The target is a FeoA-like domain protein from Alphaproteobacteria, of a family associated with ferrous iron transport. Its site combines an exposed strand edge with neighboring helices and loops.

Target sequence: MIALLDKAPLGVAVRIARINWNAMSDDEGRRLREFGLMEGCEIMPLHRGSIFSRDPLALTIGRMKVIIRSNQAAAIEIEAITA

Starting minibinder, 84 residues: SEYYQDFIVTDANGNKQTVQGLVSKDSIDLDVEINGEKFTVYLAGKFSVKEQFKAFPSEDDEPKLVFEDKNGDPVFSITVKALQ

Structure prediction before any mutation:
């Protein structure tokens, strides 16, 4: 059972379990790595685009707030953070 | 080749600011600040600037990206400043 970032609830912190870098272009992968996306990283979805597309997704990574497309978020597996 | 494009960012109170974004062949990068919070916007795709914004439906006459909170309330929006 796999939870993906593009469908994650807003306002709930999650941890990145795996990133499918092969689903992205080299330029996309480089840019997301510059944002600090990596396995084990804690992130939190903040806002989404309108109800039709639900694209793009705004999220926190460390001190940064970034906005990425939903197809990139769909390449990122997430897991719950155990309290 | 890359070029700068002006975008208009509108917050929930209707306040507008003009922000420059970098447009490349496959992406749009811009930094915006809403109520003291900085966002780095990365929109990847092979669409023109105008077509990328058309991929995000709007009820207005002009294409724009509208971001909503968990309750579905608008928080801010981004549109392309009039293209030549």
């Amino acid at each position: 059972m796999i939870a993906l970032l593009d469908k994650a609830p807003l306002g709930v912190a999650v941890r990145i379990a795996r990133i499918n870098w092969n689903a992205m272009s080299d330029d996309e992968g480089r840019r997301l790595r510059e944002f600090g996306l990596m396995e084990g990283c804690e992130i939190m979805p903040l806002h989404r685009g309108s109800i039709f597309s639900r694209d793009p997704l705004a999220l926190t990574i460390g001190r940064m707030k970034v906005i990425i497309r939903s197809n990139q978020a769909a390449a990122i597996e997430i897991e719950a953070i155990t309290a | 080749s890359e070029y700068y494009q002006d975008f208009i960012v509108t917050d929930a109170n209707g306040n507008k600011q003009t922000v420059q974004g970098l447009v490349s062949k496959d992406s749009i990068d811009l930094d915006v600040e809403i109520n003291g919070e900085k966002f780095t916007v990365y929109l990847a795709g092979k669409f023109s600037v105008k077509e990328q914004f058309k991929a995000f439906p709007s009820e207005d006459d002009e294409p724009k990206l509208v971001f909503e909170d968990k309750n579905g309330d608008p928080v801010f929006s981004i549109t392309v400043k009039a293209l030549q």

All structures and binding changes here are computed by a model, not measured. Binder strand 4 pairs with the target backbone at Lys65 and Ile67, and strand 5 at Arg48 and Ser50. Each step edits the baseline, the best binder so far.

Step 1 changes glutamate 37 to glutamine, tyrosine 42 to tryptophan and leucine 43 to phenylalanine, and the predicted effect is strongly negative. Originally, binder Tyr42 rests against target Glu28, Arg31, Leu32 and Phe35, and Leu43 against target Pro56 and Arg69. The variant cannot be placed reliably, so its contacts offer no explanation.

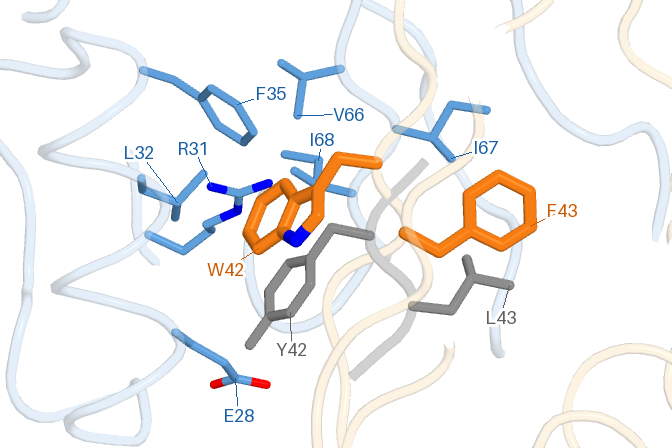
Tyrosine 42 to tryptophan and leucine 43 to phenylalanine, old side chains gray and new orange, with target Arg31, Phe35 and Ile67 in blue. The close-ups each come from a single predicted structure, whose polar contacts are dashed; the text goes by what most predictions agree on, which may be fewer bonds.

Step 2, glutamate 37 to lysine, lysine 38 to phenylalanine and alanine 44 to tyrosine, is heavily disfavored by the calculation. Binder Tyr44 keeps alanine's contacts and adds a hydrogen bond to target Ser25, while position 38 stays peripheral. Repulsion between the new Lys37 and target Lys65 may contribute.

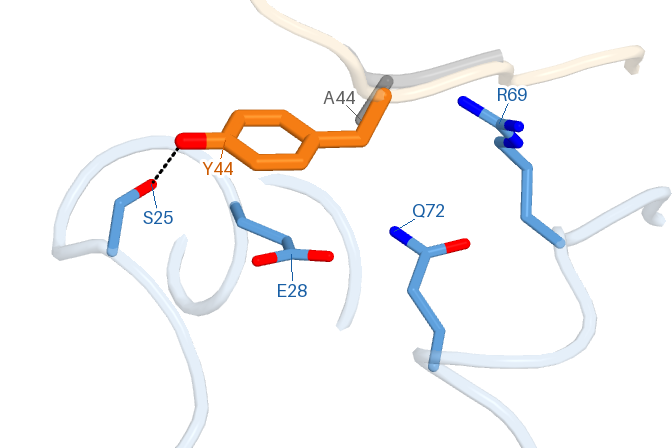
Alanine 44 to tyrosine, with target Ser25, Glu28 and Arg69.

Step 3 takes threonine 40 to methionine, tyrosine 42 to methionine and alanine 55 to glutamine, and is far inferior by the score. Strand pairing survives, and binder Gln55 hydrogen-bonds to target Arg69. However, Met42 retains only Leu32 of the ring's partners on the target helix, suggesting that a flexible chain covers this surface poorly.

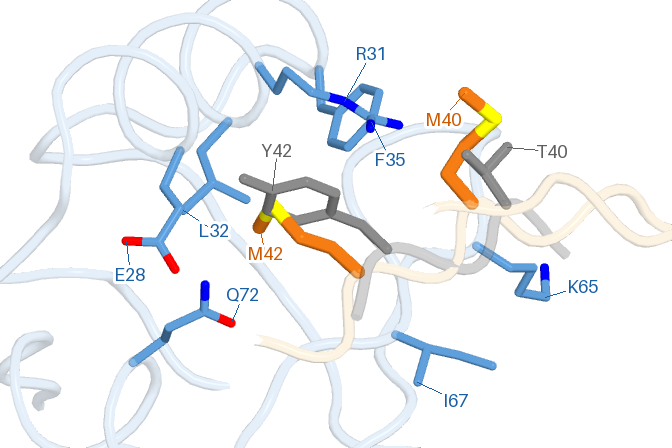
Tyrosine 42 and threonine 40 to methionine, with target Leu32, Phe35 and Ile67.

Step 4, proline 57 to lysine, leucine 65 to isoleucine and alanine 82 to aspartate, is predicted to improve binding. Position 57 gives up target Phe52, Ile65 still meets target Pro56, and position 82 remains off the interface. Binder Asp26 also approaches the like-charged target Asp27. These contacts do not explain the gain, but all three edits enter the baseline.

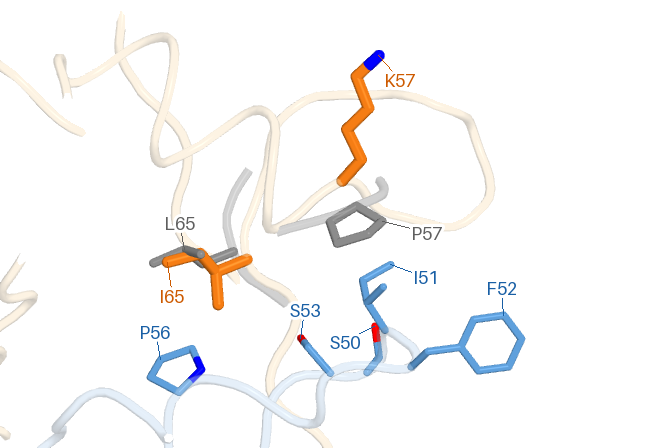
Proline 57 to lysine and leucine 65 to isoleucine, with target Phe52 and Pro56.

In step 5, tyrosine 42 to tryptophan, aspartate 69 to histidine and valine 75 to histidine have a negative predicted effect. Trp42 keeps tyrosine's partners and reaches target Ile68, while both new histidines lie by target His47. Elsewhere, binder Phe76 loses target Ile67, which may offset the larger ring's added packing.

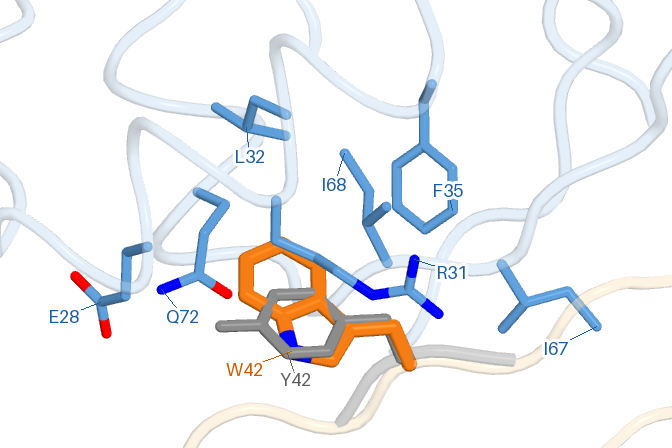
Tyrosine 42 to tryptophan, with target Leu32, Phe35 and Ile68.

Step 6 changes glutamate 2 to aspartate, serine 24 to threonine and phenylalanine 39 to tyrosine, leaving predicted binding essentially unchanged. Only position 39 engages the target. Its ring still lies against target His47, Lys65 and Ile67, and the new hydroxyl bonds to that histidine, perhaps just repaying the cost of shedding water. The baseline stays.

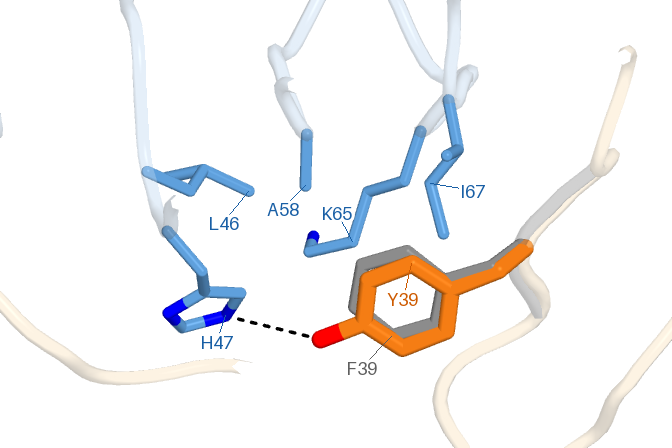
Phenylalanine 39 to tyrosine, with target His47, Lys65 and Ile67.

Step 7, glutamate 37 to isoleucine, leucine 43 to methionine and aspartate 69 to valine, is predicted to impair binding severely. The binder sits differently: position 37 leaves target Lys65, position 43 trades target Pro56 and Arg69 for Ile67, and position 69 loses its faint contacts. Leucine's branched shape may help set the original orientation.

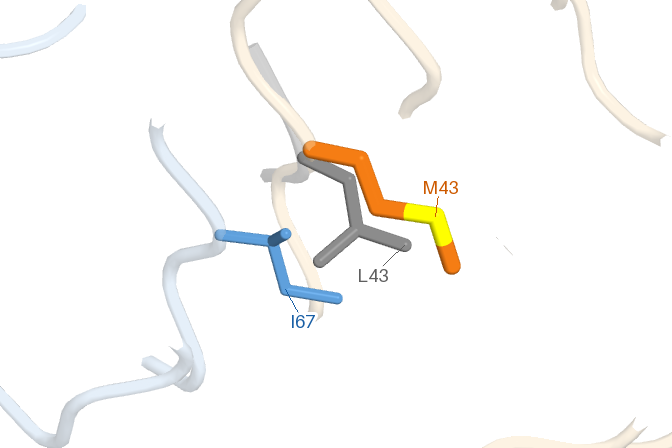
Leucine 43 to methionine by target Ile67, with the old binder overlaid on the new pose.

For step 8, phenylalanine 39 to tyrosine, alanine 44 to proline and serine 58 to threonine, the predicted effect is sharply negative. Binder Tyr39 behaves as in step 6, and Thr58 makes no lasting contact. Suspicion falls on proline, which lacks an amide hydrogen and loses alanine's backbone hydrogen bond to target Arg69.

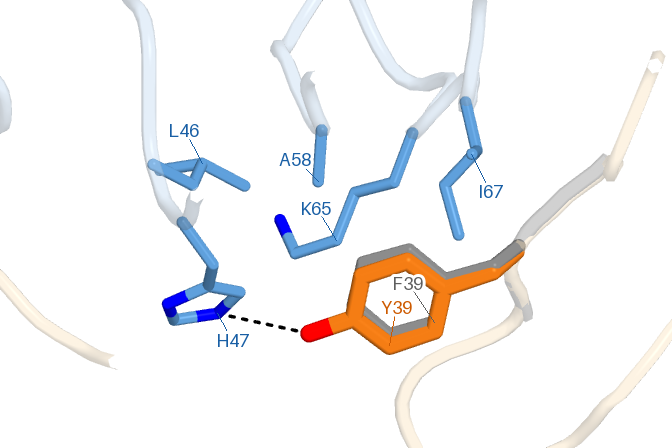
Phenylalanine 39 to tyrosine, with target His47, Ala58 and Ile67.

Step 9 takes glutamate 37 to lysine, leucine 43 to isoleucine and phenylalanine 67 to valine, and the calculation strongly disfavors it. The binder shifts, and positions 37 and 43 lose their former partners. Binder Phe67 spans target His47, Pro56, Ala58 and Ile67, whereas valine meets only target Lys65, probably leaving a largely nonpolar patch underfilled.

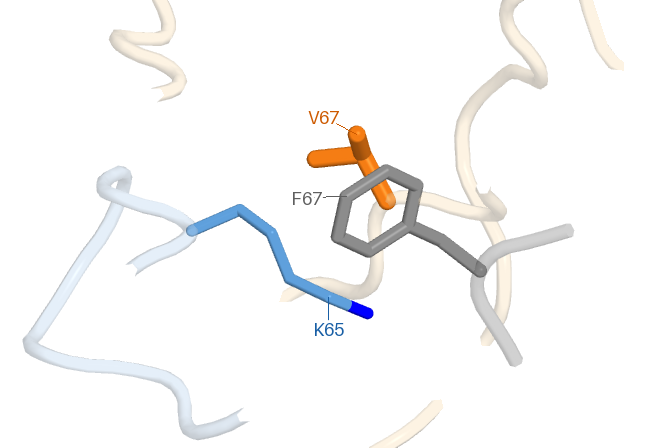
Phenylalanine 67 to valine by target Lys65, with the old binder overlaid on the new pose.

Step 10, aspartate 26 to asparagine, leucine 43 to tyrosine and isoleucine 65 to leucine, is greatly inferior by the score. Asn26 removes the like-charge pairing with target Asp27, but positions 43 and 65 both lose target Pro56. Binder Ala44 also switches its backbone bond from target Arg69 to Gln72. The disturbed packing plausibly outweighs any electrostatic relief.

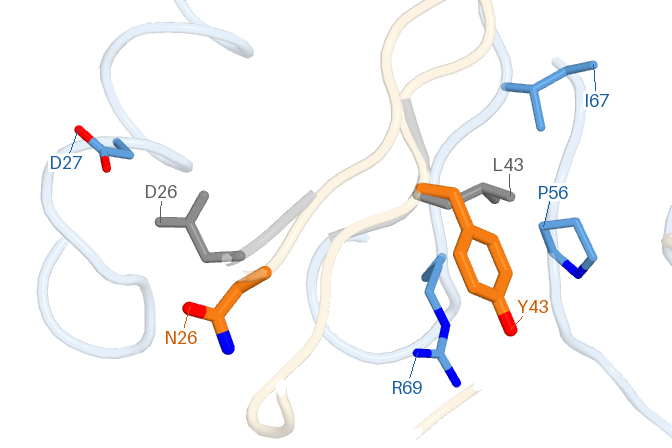
Leucine 43 to tyrosine and aspartate 26 to asparagine, with target Asp27, Pro56 and Arg69.

In step 11, glutamate 37 to aspartate, tyrosine 42 to phenylalanine and isoleucine 65 to glutamate are predicted to impair binding greatly. Asp37 forms a salt bridge with target Lys65, but Phe42 loses target Gln72, and binder Ala44 its bond to target Arg69. Glu65 only grazes target Asp55 and Pro56, and a carboxylate probably suits neither an acidic nor a nonpolar neighbor.

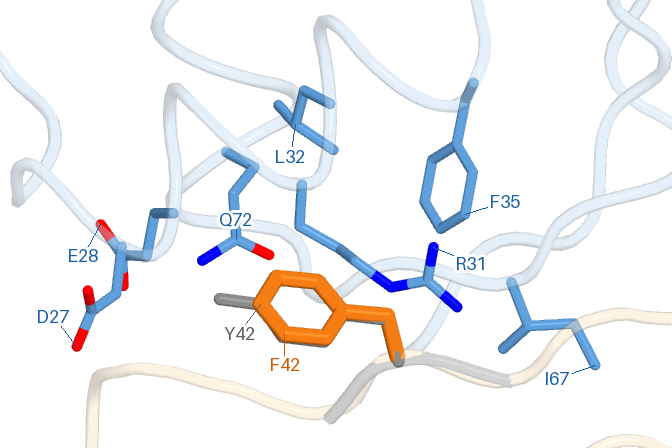
Tyrosine 42 to phenylalanine, with target Glu28, Phe35 and Gln72.

Step 12 combines tyrosine 42 to phenylalanine, glutamine 52 to phenylalanine and isoleucine 65 to leucine, with a large negative predicted effect. Positions 42 and 65 keep their partners. Position 52 exchanges a hydrogen bond to target Arg69 for packing, while binder Phe56 leaves target Pro56 and Arg69. The contacts single out no cause.

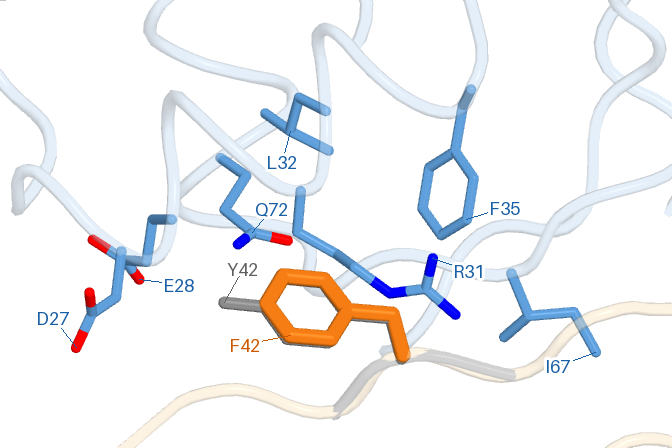
Tyrosine 42 to phenylalanine, with target Arg31, Leu32 and Gln72.

Step 13, phenylalanine 39 to tyrosine, glycine 45 to lysine and glutamine 52 to phenylalanine, is favored by the calculation. Tyr39 hydrogen-bonds to target His47, Lys45 brushes target Arg69, and binder Phe52 lies against that arginine, as aromatic rings often do. Binder Phe56 loses the same contacts as in step 12, hinting that the trouble there lies at position 42 or 65. No edit earns sole credit, and all three join the baseline.

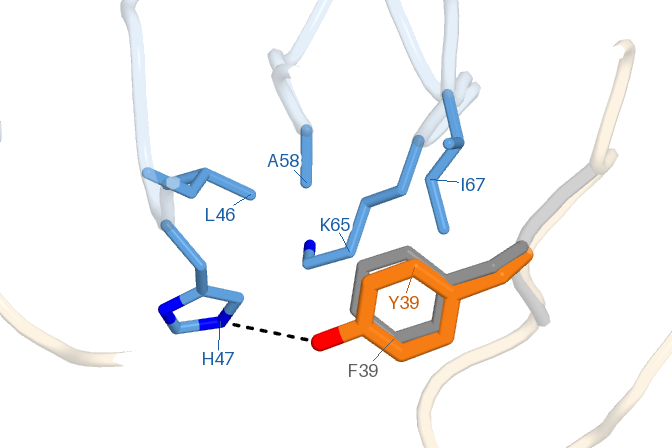
Phenylalanine 39 to tyrosine, with target Leu46, His47 and Lys65.

Step 14 changes lysine 38 to glutamate, tyrosine 39 to serine and valine 66 to glutamine, and is far inferior by the score. Ser39 loses target His47 and Ile67 and scarcely reaches target Lys65, which position 38 no longer brushes. Gln66 loses the backbone bond to target Ser50. Both the missing ring and the reduced strand pairing likely matter.

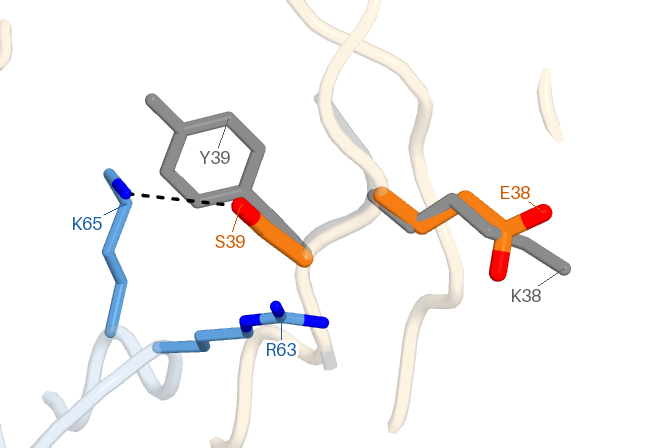
Tyrosine 39 to serine and lysine 38 to glutamate by target Arg63 and Lys65, with the old binder overlaid on the new pose.

Step 15, aspartate 29 to glutamate, tyrosine 42 to glycine and valine 66 to isoleucine, is strongly disfavored by the calculation. In the baseline, Asp29 forms a salt bridge with target Arg31, and Tyr42 covers the same helix. Removing that ring is a plausible cause, but no dependable complex emerges to confirm it.

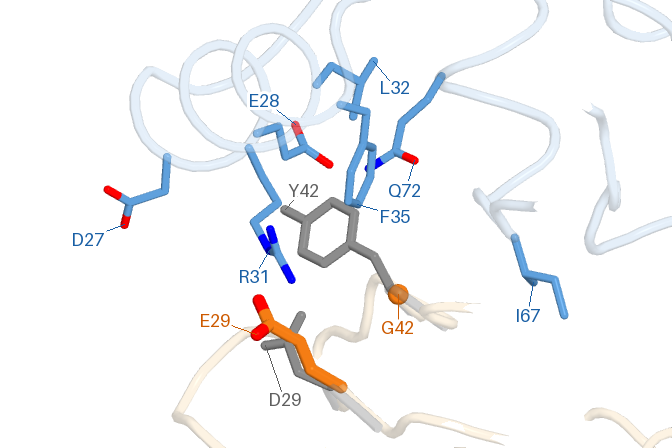
Tyrosine 42 to glycine and aspartate 29 to glutamate by target Arg31 and Phe35, with the variant overlaid on the earlier pose.

Step 16 takes phenylalanine 52 to valine, phenylalanine 67 to tyrosine and lysine 70 to arginine, and the predicted effect is strongly negative. Tyr67 adds target Arg48 and Leu57 to its partners, but Val52 hardly reaches target Arg69, and Arg70 only skims target Leu10. Binder Phe76 also loses target Ile67. Lost packing or an awkwardly buried hydroxyl could be responsible.

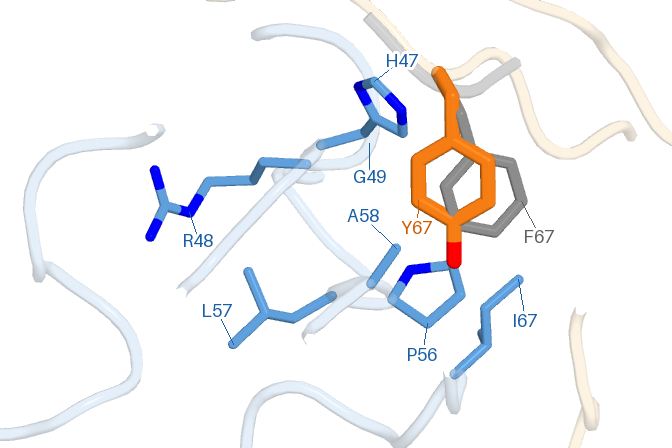
Phenylalanine 67 to tyrosine, with target His47, Arg48, Pro56 and Leu57.

The best design comes from step 13, carries the step 4 edits too, and is far superior to the start by the score.

Final sequence: SEYYQDFIVTDANGNKQTVQGLVSKDSIDLDVEINGEKYTVYLAKKFSVKEFFKAFKSEDDEPKIVFEDKNGDPVFSITVKDLQ

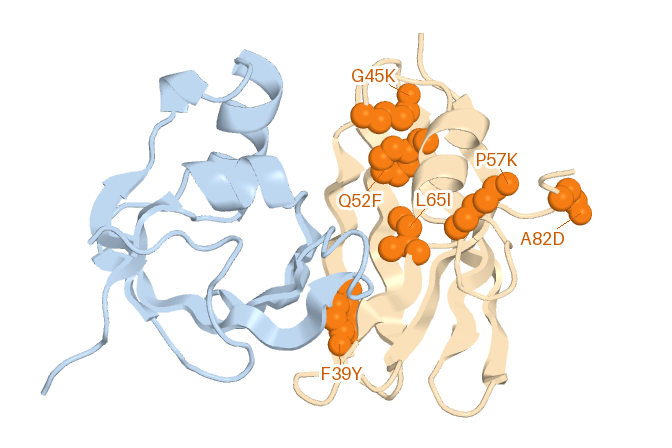
The final complex, target pale blue and binder pale orange, with side chains that differ from the start as orange spheres.

Against this target, the predictions favor backbone pairing through binder positions 40, 42, 66 and 68, surrounded by closely fitted side chains. Since edits always come in groups, individual preferences are inferences. They point to tyrosine at 42 over the target helix, phenylalanine or tyrosine at 39 and phenylalanine at 67 around target His47 and Ile67, and leucine at 43 and isoleucine at 65 against target Pro56. Binder Ala44 and Phe52 suit target Arg69, while binder Asp29 and Glu37 complement target Arg31 and Lys65.

The predictions disfavor designs that remove the rings at 39, 42 or 67, reshape Leu43, or place proline at 44, lysine at 37 or an acid at 65. An added hydrogen bond or a larger ring does not by itself ensure better predicted binding.